The target was a bacterial protein of the death-on-curing family, and the binder was an antibody Fv.

Target sequence: MNYIDIEFALKVHDMIIEKSGGMAGIKDQGQLESVLTHIQNDIYYPGFEDKLTHLIFSIIQFHMFIDGNKRTSISLGLYFMNLNHYTFADDDFILNMEDIVVGVAEGKITKLELKDLLTQLLK

Starting binder: VH: QVQLVQSGAEVKKPGASVKVSCKAFGYSFLESVIHWVRQAPGQGLEWVGWIKIYNGDTNYAQKFQGRVTMTRDTSISTAYMELSRLRSDDTAVYYCARFGLEGYEKEIWGQGTMVTVSS VL: DIQMTQSPSSVSASVGDRVTIACRASESNPKFLNWYQQRPGKAPQLLIYAVSSLQSGVPSRFSGSGSGTDFTLTINSLQPEDFATYYCQQEHNLTSTFGGGTKLEIK

Here is the predicted structure of the unmutated complex.
């Protein structure tokens, strides 16, 4: 299992803000470091889908960045999949996830529902 | 308020069983792992096991394998630990806990349940 | 199951002192090594997670370090509220194990 480091995660966010606009910066780097560390604990996150779900959900729900949380969650999710050999057309993942991450942000999609959706996408 | 509330103190004789409850408030119980940890009077912390609330999967410390059973009832947000064939050295305070995970998930300990095993 | 050995079992110190507590794991390089504080009559509280990461709200005078099988908790400039018992804890191979504890007492 290959994991995202914090410096790369911050760089991904910077690139998203550069391309799409909004205010750069992270509200609490410690929260992101905590998520990136804890997904490595197989007691709580035994499957890749558990780890991926937690990463995406946490970035959105805790508003880790000033702007671009939804877009960053998708991009980091895709990177995490690629690191672990879940190679798929990047545009297909982005398109499938656009409405899903809005639903998470609005409270319409629960963490368990997100896990079910991501599990299907990973098949 | 996020909390874990445990059942009251128990006095048992050797050879009996005890079942301690742990009710969760204020967070998504279904998505958590509940650990059980005990502490004998004047002694250190001893991990008993965990239960994954979503599916009921458990893992027990080797010392307790065959004597402990952890269950849950998701309809009332409650986890249980049952310890059988009690002996005097099972006398301890038994805690349920959700260990601290990621950013906003604070570590939460129940208030503890004293189980006294005496003849 | 992993065995965790703490040393010393107790230490006497004065306010303002620096204290170091050691923890040794029976197997090398546990991924998740944590430190807890327990005051008398209270449940334990997390101080340090993942060897060296400070839990939110914990004073910066607490620090953790180590690798392999050997880990330390350091408390700089002891305060009156720091007199408590300290436990290391490891999560490894889907199990959790606590060390025997170190009681920190006023000299």
């Amino acid at each position: 299992m290959n994991y995202i480091d914090i410096e790369f995660a911050l760089k991904v966010h910077d690139m998203i803000i550069e391309k799409s606009g909004g205010m750069a910066g992270i509200k609490d780097q410690g929260q992101l470091e905590s998520v990136l560390t804890h997904i490595q604990n197989d007691i709580y996150y035994p499957g890749f889908e558990d780890k991926l779900t937690h990463l995406i959900f946490s970035i959105i729900q805790f508003h880790m960045f000033i702007d671009g949380n939804k877009r960053t969650s998708i991009s980091l999710g895709l990177y995490f999949m690629n690191l672990n050999h879940y190679t798929f057309a990047d545009d297909d993942f982005i398109l499938n996830m656009e409405d899903i991450v809005v639903g998470v942000a609005e409270g319409k999609i629960t963490k368990l529902e997100l896990k079910d959706l991501l599990t299907q996408l990973l098949k | 308020q996020v909390q874990l509330v445990q059942s009251g103190a128990e006095v048992k004789k050797p050879g009996a069983s005890v079942k301690v409850s742990c009710k969760a408030f204020g967070y998504s119980f279904l998505e958590s792992v509940i650990h059980w940890v005990r502490q004998a009077p004047g002694q250190g912390l001893e991990w008993v096991g965990w239960i994954k609330i979503y599916n009921g999967d458990t893992n027990y410390a080797q010392k307790f394998q065959g004597r402990v059973t952890m269950t849950r009832d998701t309809s009332i947000s409650t986890a249980y630990m049952e310890l059988s064939r009690l002996r005097s050295d099972d006398t301890a305070v038994y805690y349920c806990a959700r260990f601290g995970l990621e950013g906003y998930e604070k570590e939460i300990w129940g208030q503890g349940t004293m189980v006294t095993v005496s003849s | 199951d992993i065995q965790m050995t703490q040393s010393p079992s107790s230490v006497s110190a004065s306010v303002g002192d620096r204290v170091t507590i050691a923890c040794r794991a029976s197997e090398s390089n546990p991924k998740f090594l944590n430190w807890y504080q327990q005051r008398p009559g209270k449940a334990p509280q997390l101080l340090i997670y993942a060897v060296s990461s400070l839990q939110s709200g914990v004073p910066s005078r607490f620090s953790g370090s180590g690798s392999g099988t050997d880990f330390t908790l350091t408390i700089n400039s002891l305060q009156p509220e720091d007199f408590a018992t300290y436990y290391c804890q490891q999560e490894h191979n889907l199990t959790s194990t606590f060390g025997g504890g170190t009681k920190l007492e006023i000299k």

The site comprised the target's helical stretch from G30 to Q40, the loop from N41 to P46, and neighboring surface that included H54, F62, K111 and L112. Binder residues carry the prefix VH or VL, target residues have none, and numbering is sequential along each chain. All structures and binding outcomes were computed, and none was tested experimentally.

## Candidate 1: VH Y104F

With VH Y104F, predicted binding came out far weaker than for the starting design, the current lead. The CDR-H3 tyrosine had rested against Q31 and F62, whereas the variant could not be placed reliably. Those contacts did not explain why removing a hydroxyl cost so much.

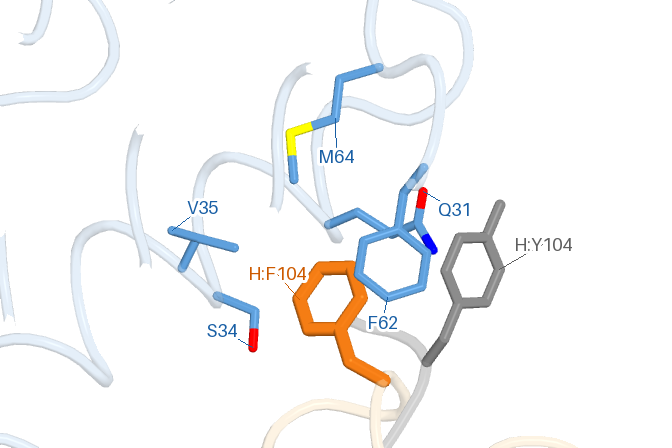
VH Y104F near Q31, V35 and F62, with the old side chain gray, the new one orange and target residues blue. Dashes in these pictures mark polar contacts in a single prediction; a bond that most other predictions lack is treated as absent in the text.

## Candidate 2: VL F32I

The edit VL F32I brought a steep decline in predicted binding. In CDR-L1, the phenylalanine had lain against T37, Q40 and N41; isoleucine yielded no dependable complex. A flat ring probably covered this polar surface better than a branched chain could.

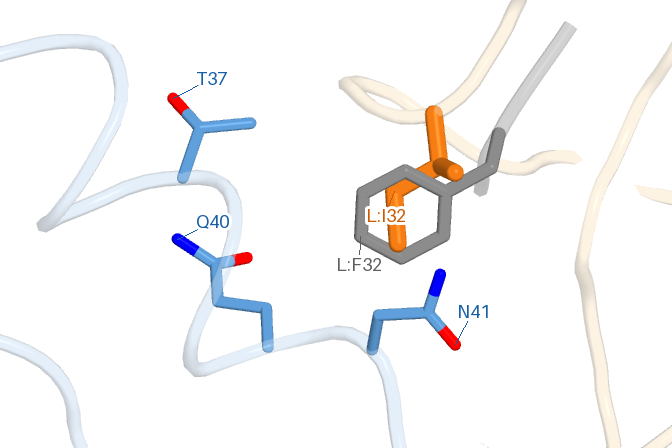
VL F32I beside T37, Q40 and N41.

## Candidate 3: VH H35P and VL E91R

The variant with VH H35P and VL E91R was predicted to bind far less tightly than the current lead. Both original residues had hydrogen-bonded to Y44, and VL E91 also to N41. No trustworthy pose emerged. Proline lacks hydrogen-bonding side-chain groups and arginine reverses the charge, so either edit could have been responsible.

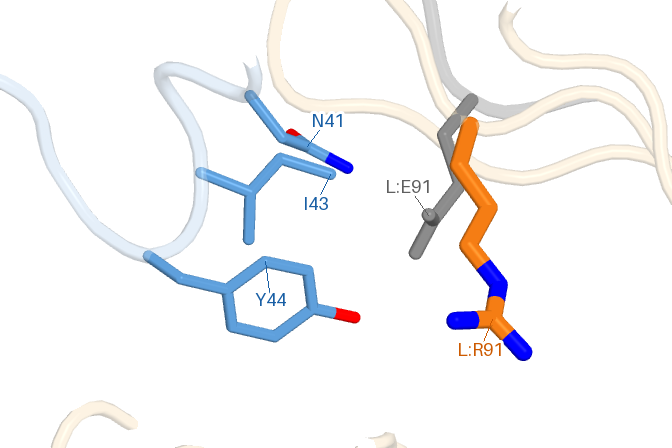
VL E91R, overlaid on the earlier pose, with N41, I43 and Y44.

## Candidate 4: VH K52I

With VH K52I, the modeled association deteriorated sharply. The CDR-H2 lysine had only grazed P46, yet isoleucine left the binder's placement uncertain. So faint a contact did not account for the loss.

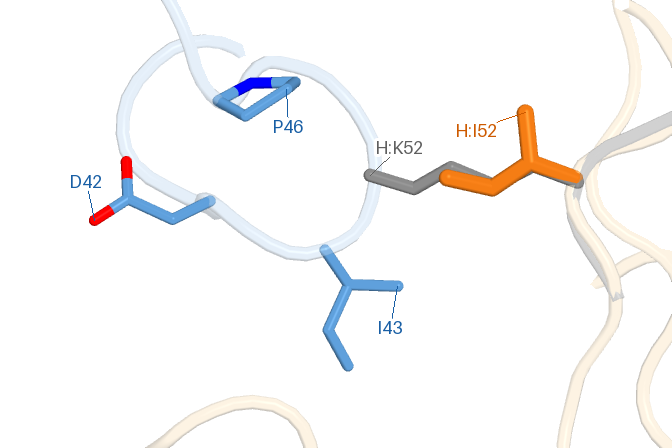
VH K52I, overlaid on the earlier pose, with D42, I43 and P46.

## Candidate 5: VH F99L

The predicted affinity with VH F99L exceeded that of the current lead, and the edit was kept. Both side chains in this CDR-H3 position merely brushed Y44. Elsewhere, VH H35 gained packing against Y44 while VH L101 lost it, and VH E102 traded its backbone hydrogen bond to H38 for bonds to S34 and the V35 backbone. The benefit may therefore have come from the loop resettling.

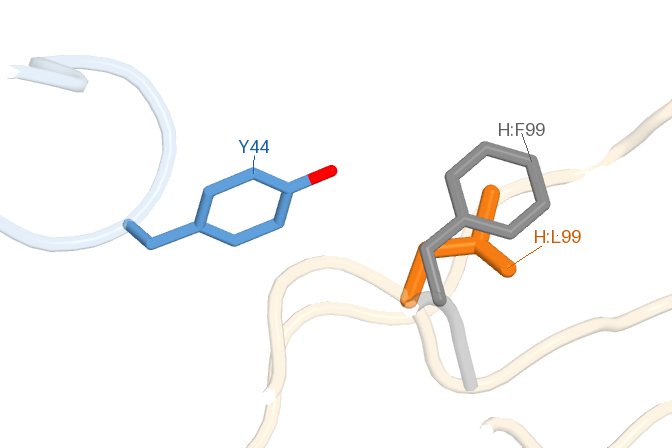
VH F99L beside Y44.

## Candidate 6: VL F32Y

With VL F32Y, computed binding came out much weaker than for the current lead. Tyrosine added hydrogen bonds to the backbone of Q40 and N41 but gave up packing against T37. VH H35 also lost its packing against Y44, as did VL K31 against Q40. Accommodating the hydroxyl apparently cost more than the new bonds returned.

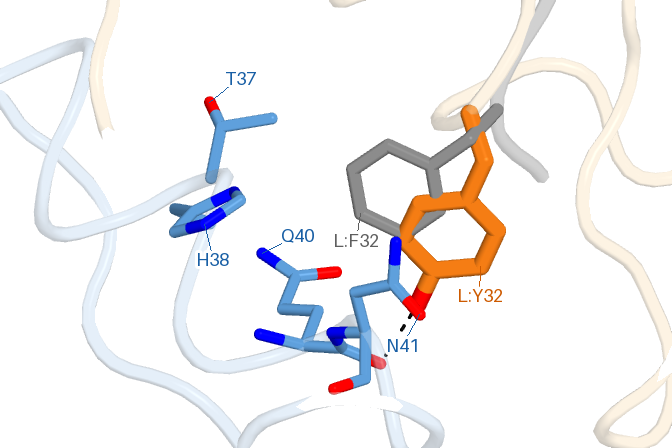
VL F32Y with T37, H38, Q40 and N41.

## Candidate 7: VH V33W

Introducing VH V33W led to a large drop in predicted binding. The CDR-H1 valine had sat against Y44, and tryptophan gave no credible pose. Its large ring probably crowded the target loop.

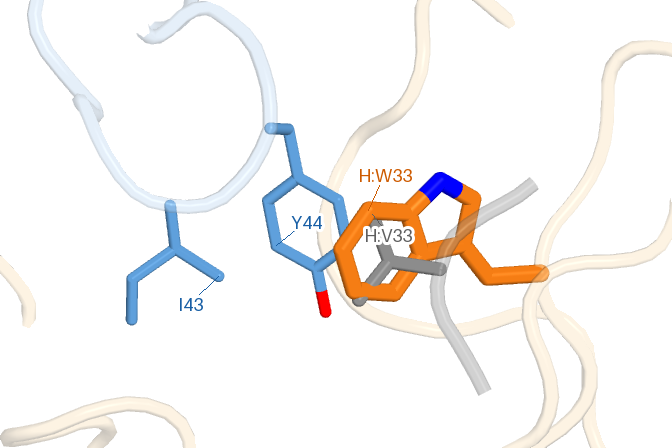
VH V33W beside I43 and Y44.

## Candidate 8: VL E91H

The VL E91H variant was expected to bind far less tightly than the current lead. The CDR-L3 glutamate had hydrogen-bonded to N41 and Y44 while touching I43 and Y44. With histidine, the complex could not be modeled with confidence, plausibly because the ring could not accept both bonds as a carboxylate can.

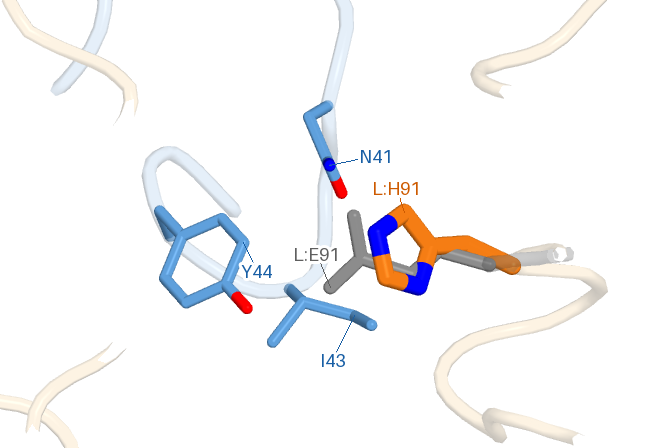
VL E91H, overlaid on the earlier pose, with N41, I43 and Y44.

## Candidate 9: VH K52R

With VH K52R, the modeled association improved greatly, and this candidate became the current lead. Where lysine had skimmed P46, arginine packed against it and hydrogen-bonded to the backbone of D42 and I43. Its guanidinium offers several donors, a likely match for a loop's exposed carbonyls. VH V33 also gained contact with I43, although VH E102 lost its bonds to S34 and V35.

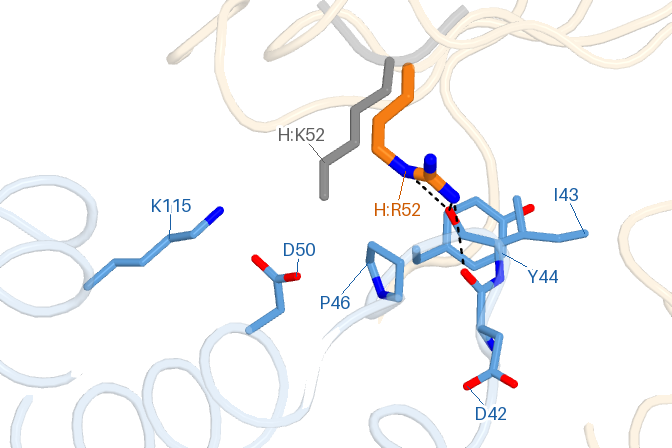
VH K52R among D42, I43, Y44 and P46.

## Candidate 10: VH E102G

The computed affinity with VH E102G roughly equaled that of the current lead, which was retained. Glutamate had contacted V35, H38 and H54, hydrogen-bonding to the last. Glycine scarcely reached S34 and H38, and VH E31 lost contact with K111. The glutamate's interactions may only have repaid the cost of partly burying its charge.

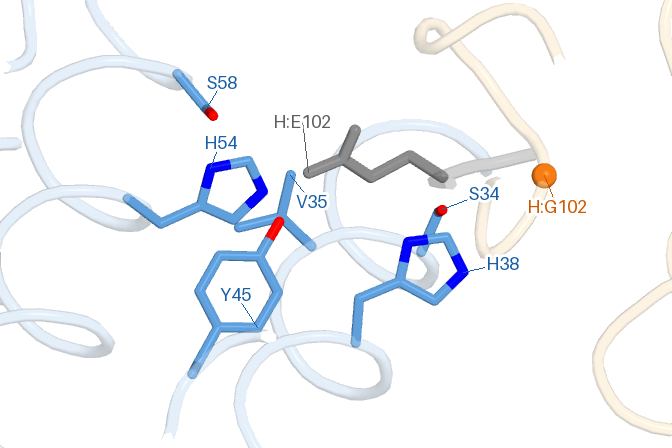
VH E102G with S34, V35, H38 and H54.

## Candidate 11: VL F32L

With VL F32L, predicted binding came out weaker than for the current lead. Leucine kept T37 and N41 but missed Q40, and VH contacts with V35, K111 and L112 fell away. Together with the isoleucine and tyrosine results, this suggested a preference for an unsubstituted aromatic ring.

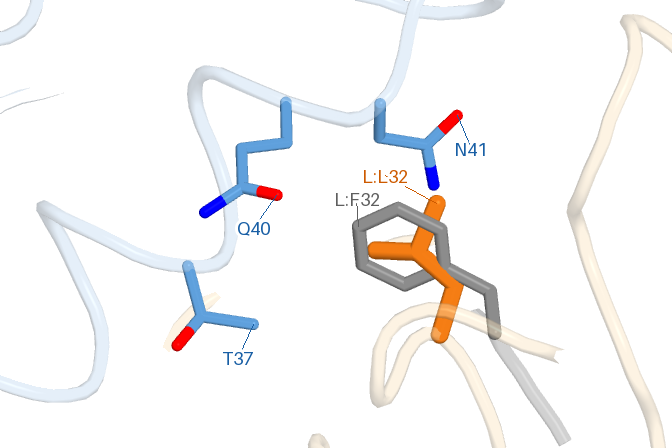
VL F32L beside T37, Q40 and N41.

## Candidate 12: VH E31V and VH R52L

Two edits, VH E31V and VH R52L, produced a severe decline in computed binding. Valine kept the glutamate's contact with L112 but not K111. Leucine hardly touched P46 and could not form arginine's bonds to the loop backbone. Those bonds were a plausible cause, but neither edit was tested alone.

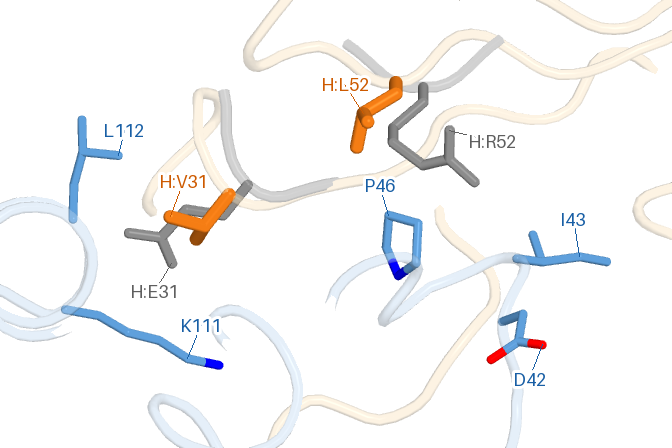
VH R52L and VH E31V with D42, I43, P46, K111 and L112.

## Candidate 13: VH Y104L and VL T95M

The variant with VH Y104L and VL T95M was predicted to bind more tightly than the current lead, and both edits were carried forward. The tyrosine had by then packed only against Q31; leucine also reached V35 and F62, nonpolar partners suited to its chemistry. VL position 95 remained marginal to I43.

Nearby, VH E105 gained contact with F62, and VH E102 formed hydrogen bonds to S34 and H38 while losing its H54 bond and its packing against V35 and H38. The gain could not be assigned to either edit alone.

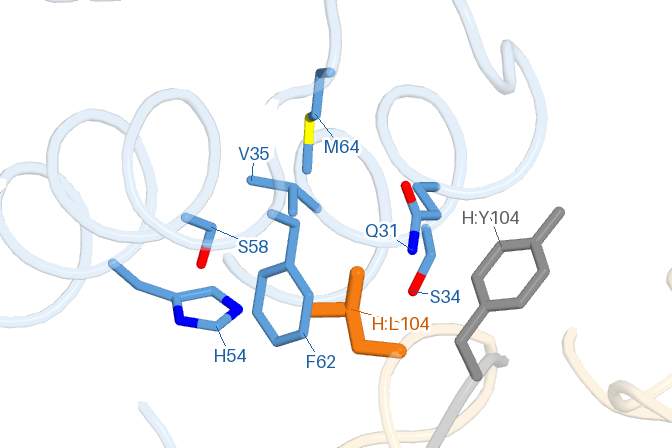
VH Y104L among Q31, V35, F62 and M64.

## Candidate 14: VH G100L

With VH G100L, the modeled association deteriorated. The CDR-H3 glycine had lightly touched H38, Y44 and Y45. Leucine packed against Y44, but VH E102 lost its bonds to S34 and H38, and VH L104 lost V35. The added side chain may have displaced the loop.

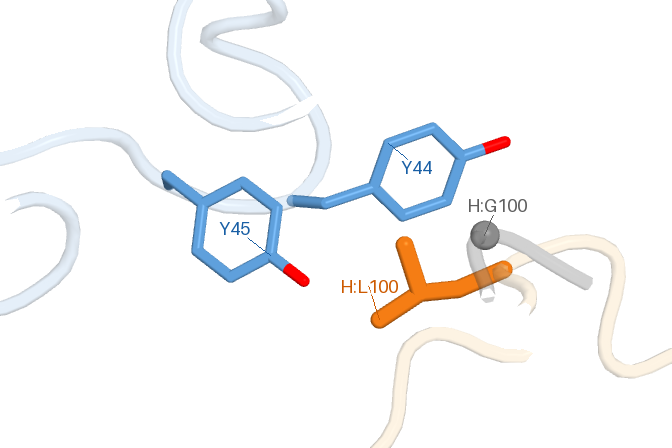
VH G100L beside Y44 and Y45.

## Candidate 15: VH G100D

The predicted affinity with VH G100D trailed that of the current lead. Unlike glycine, aspartate packed against Y44 and used its backbone to hydrogen-bond to H38 and Y45, but VH E102 lost its H38 bond. Both replacements thus added local contacts yet fared worse, suggesting that glycine's small size or flexibility mattered.

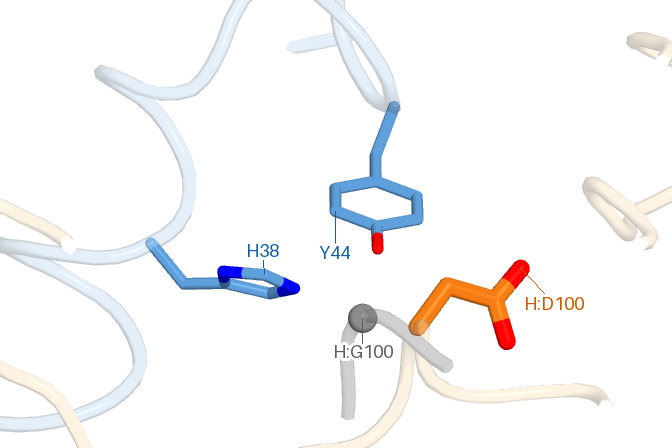
VH G100D beside H38 and Y44.

## Candidate 16: VH W50S and VL Y49H

With VH W50S and VL Y49H, computed binding came out far weaker than for the current lead. Serine lost the tryptophan's packing against I43, and histidine only brushed S34 where the framework tyrosine had leaned on H38. VH R52 left the loop backbone for a salt bridge with target D50, close to the like-charged K115, and VH E105 lost F62. Shrinking two aromatic residues probably loosened the fit, though their separate effects were unresolved.

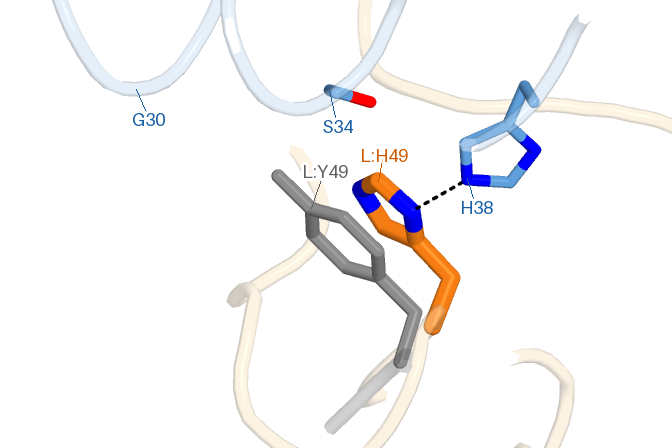
VL Y49H with G30, S34 and H38.

## What the predictions favored

The best design carried VH K52R, VH F99L, VH Y104L and VL T95M, and was predicted to bind far better than the start.

Final binder: VH: QVQLVQSGAEVKKPGASVKVSCKAFGYSFLESVIHWVRQAPGQGLEWVGWIRIYNGDTNYAQKFQGRVTMTRDTSISTAYMELSRLRSDDTAVYYCARLGLEGLEKEIWGQGTMVTVSS VL: DIQMTQSPSSVSASVGDRVTIACRASESNPKFLNWYQQRPGKAPQLLIYAVSSLQSGVPSRFSGSGSGTDFTLTINSLQPEDFATYYCQQEHNLMSTFGGGTKLEIK

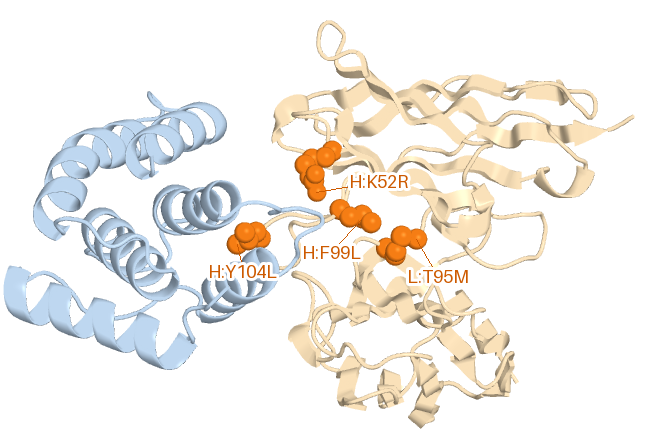
The final complex, with the target pale blue, the binder pale orange and side chains that differ from the start as orange spheres.

The predictions favored a close hold on the target's N41 to P46 loop: arginine at VH 52 to bond to its backbone, glutamate at VL 91 for N41 and Y44, and a compact valine at VH 33. VH H35 bonded to Y44, while the aromatic VH W50 and VL Y49 covered I43 and H38, though these were changed only in pairs.

Along the adjoining helix, the models preferred phenylalanine at VL 32 and, alongside VL T95M, leucine at VH 104. CDR-H3 did best with leucine at VH 99 and glycine at VH 100, whereas the VH E102 side chain appeared dispensable.

The predictions disfavored bulk at VH 33, aliphatic residues at VH 52, phenylalanine at VH 104, and histidine or arginine at VL 91. New contacts at VL 32 or VH 100 did not pay when neighboring ones were lost.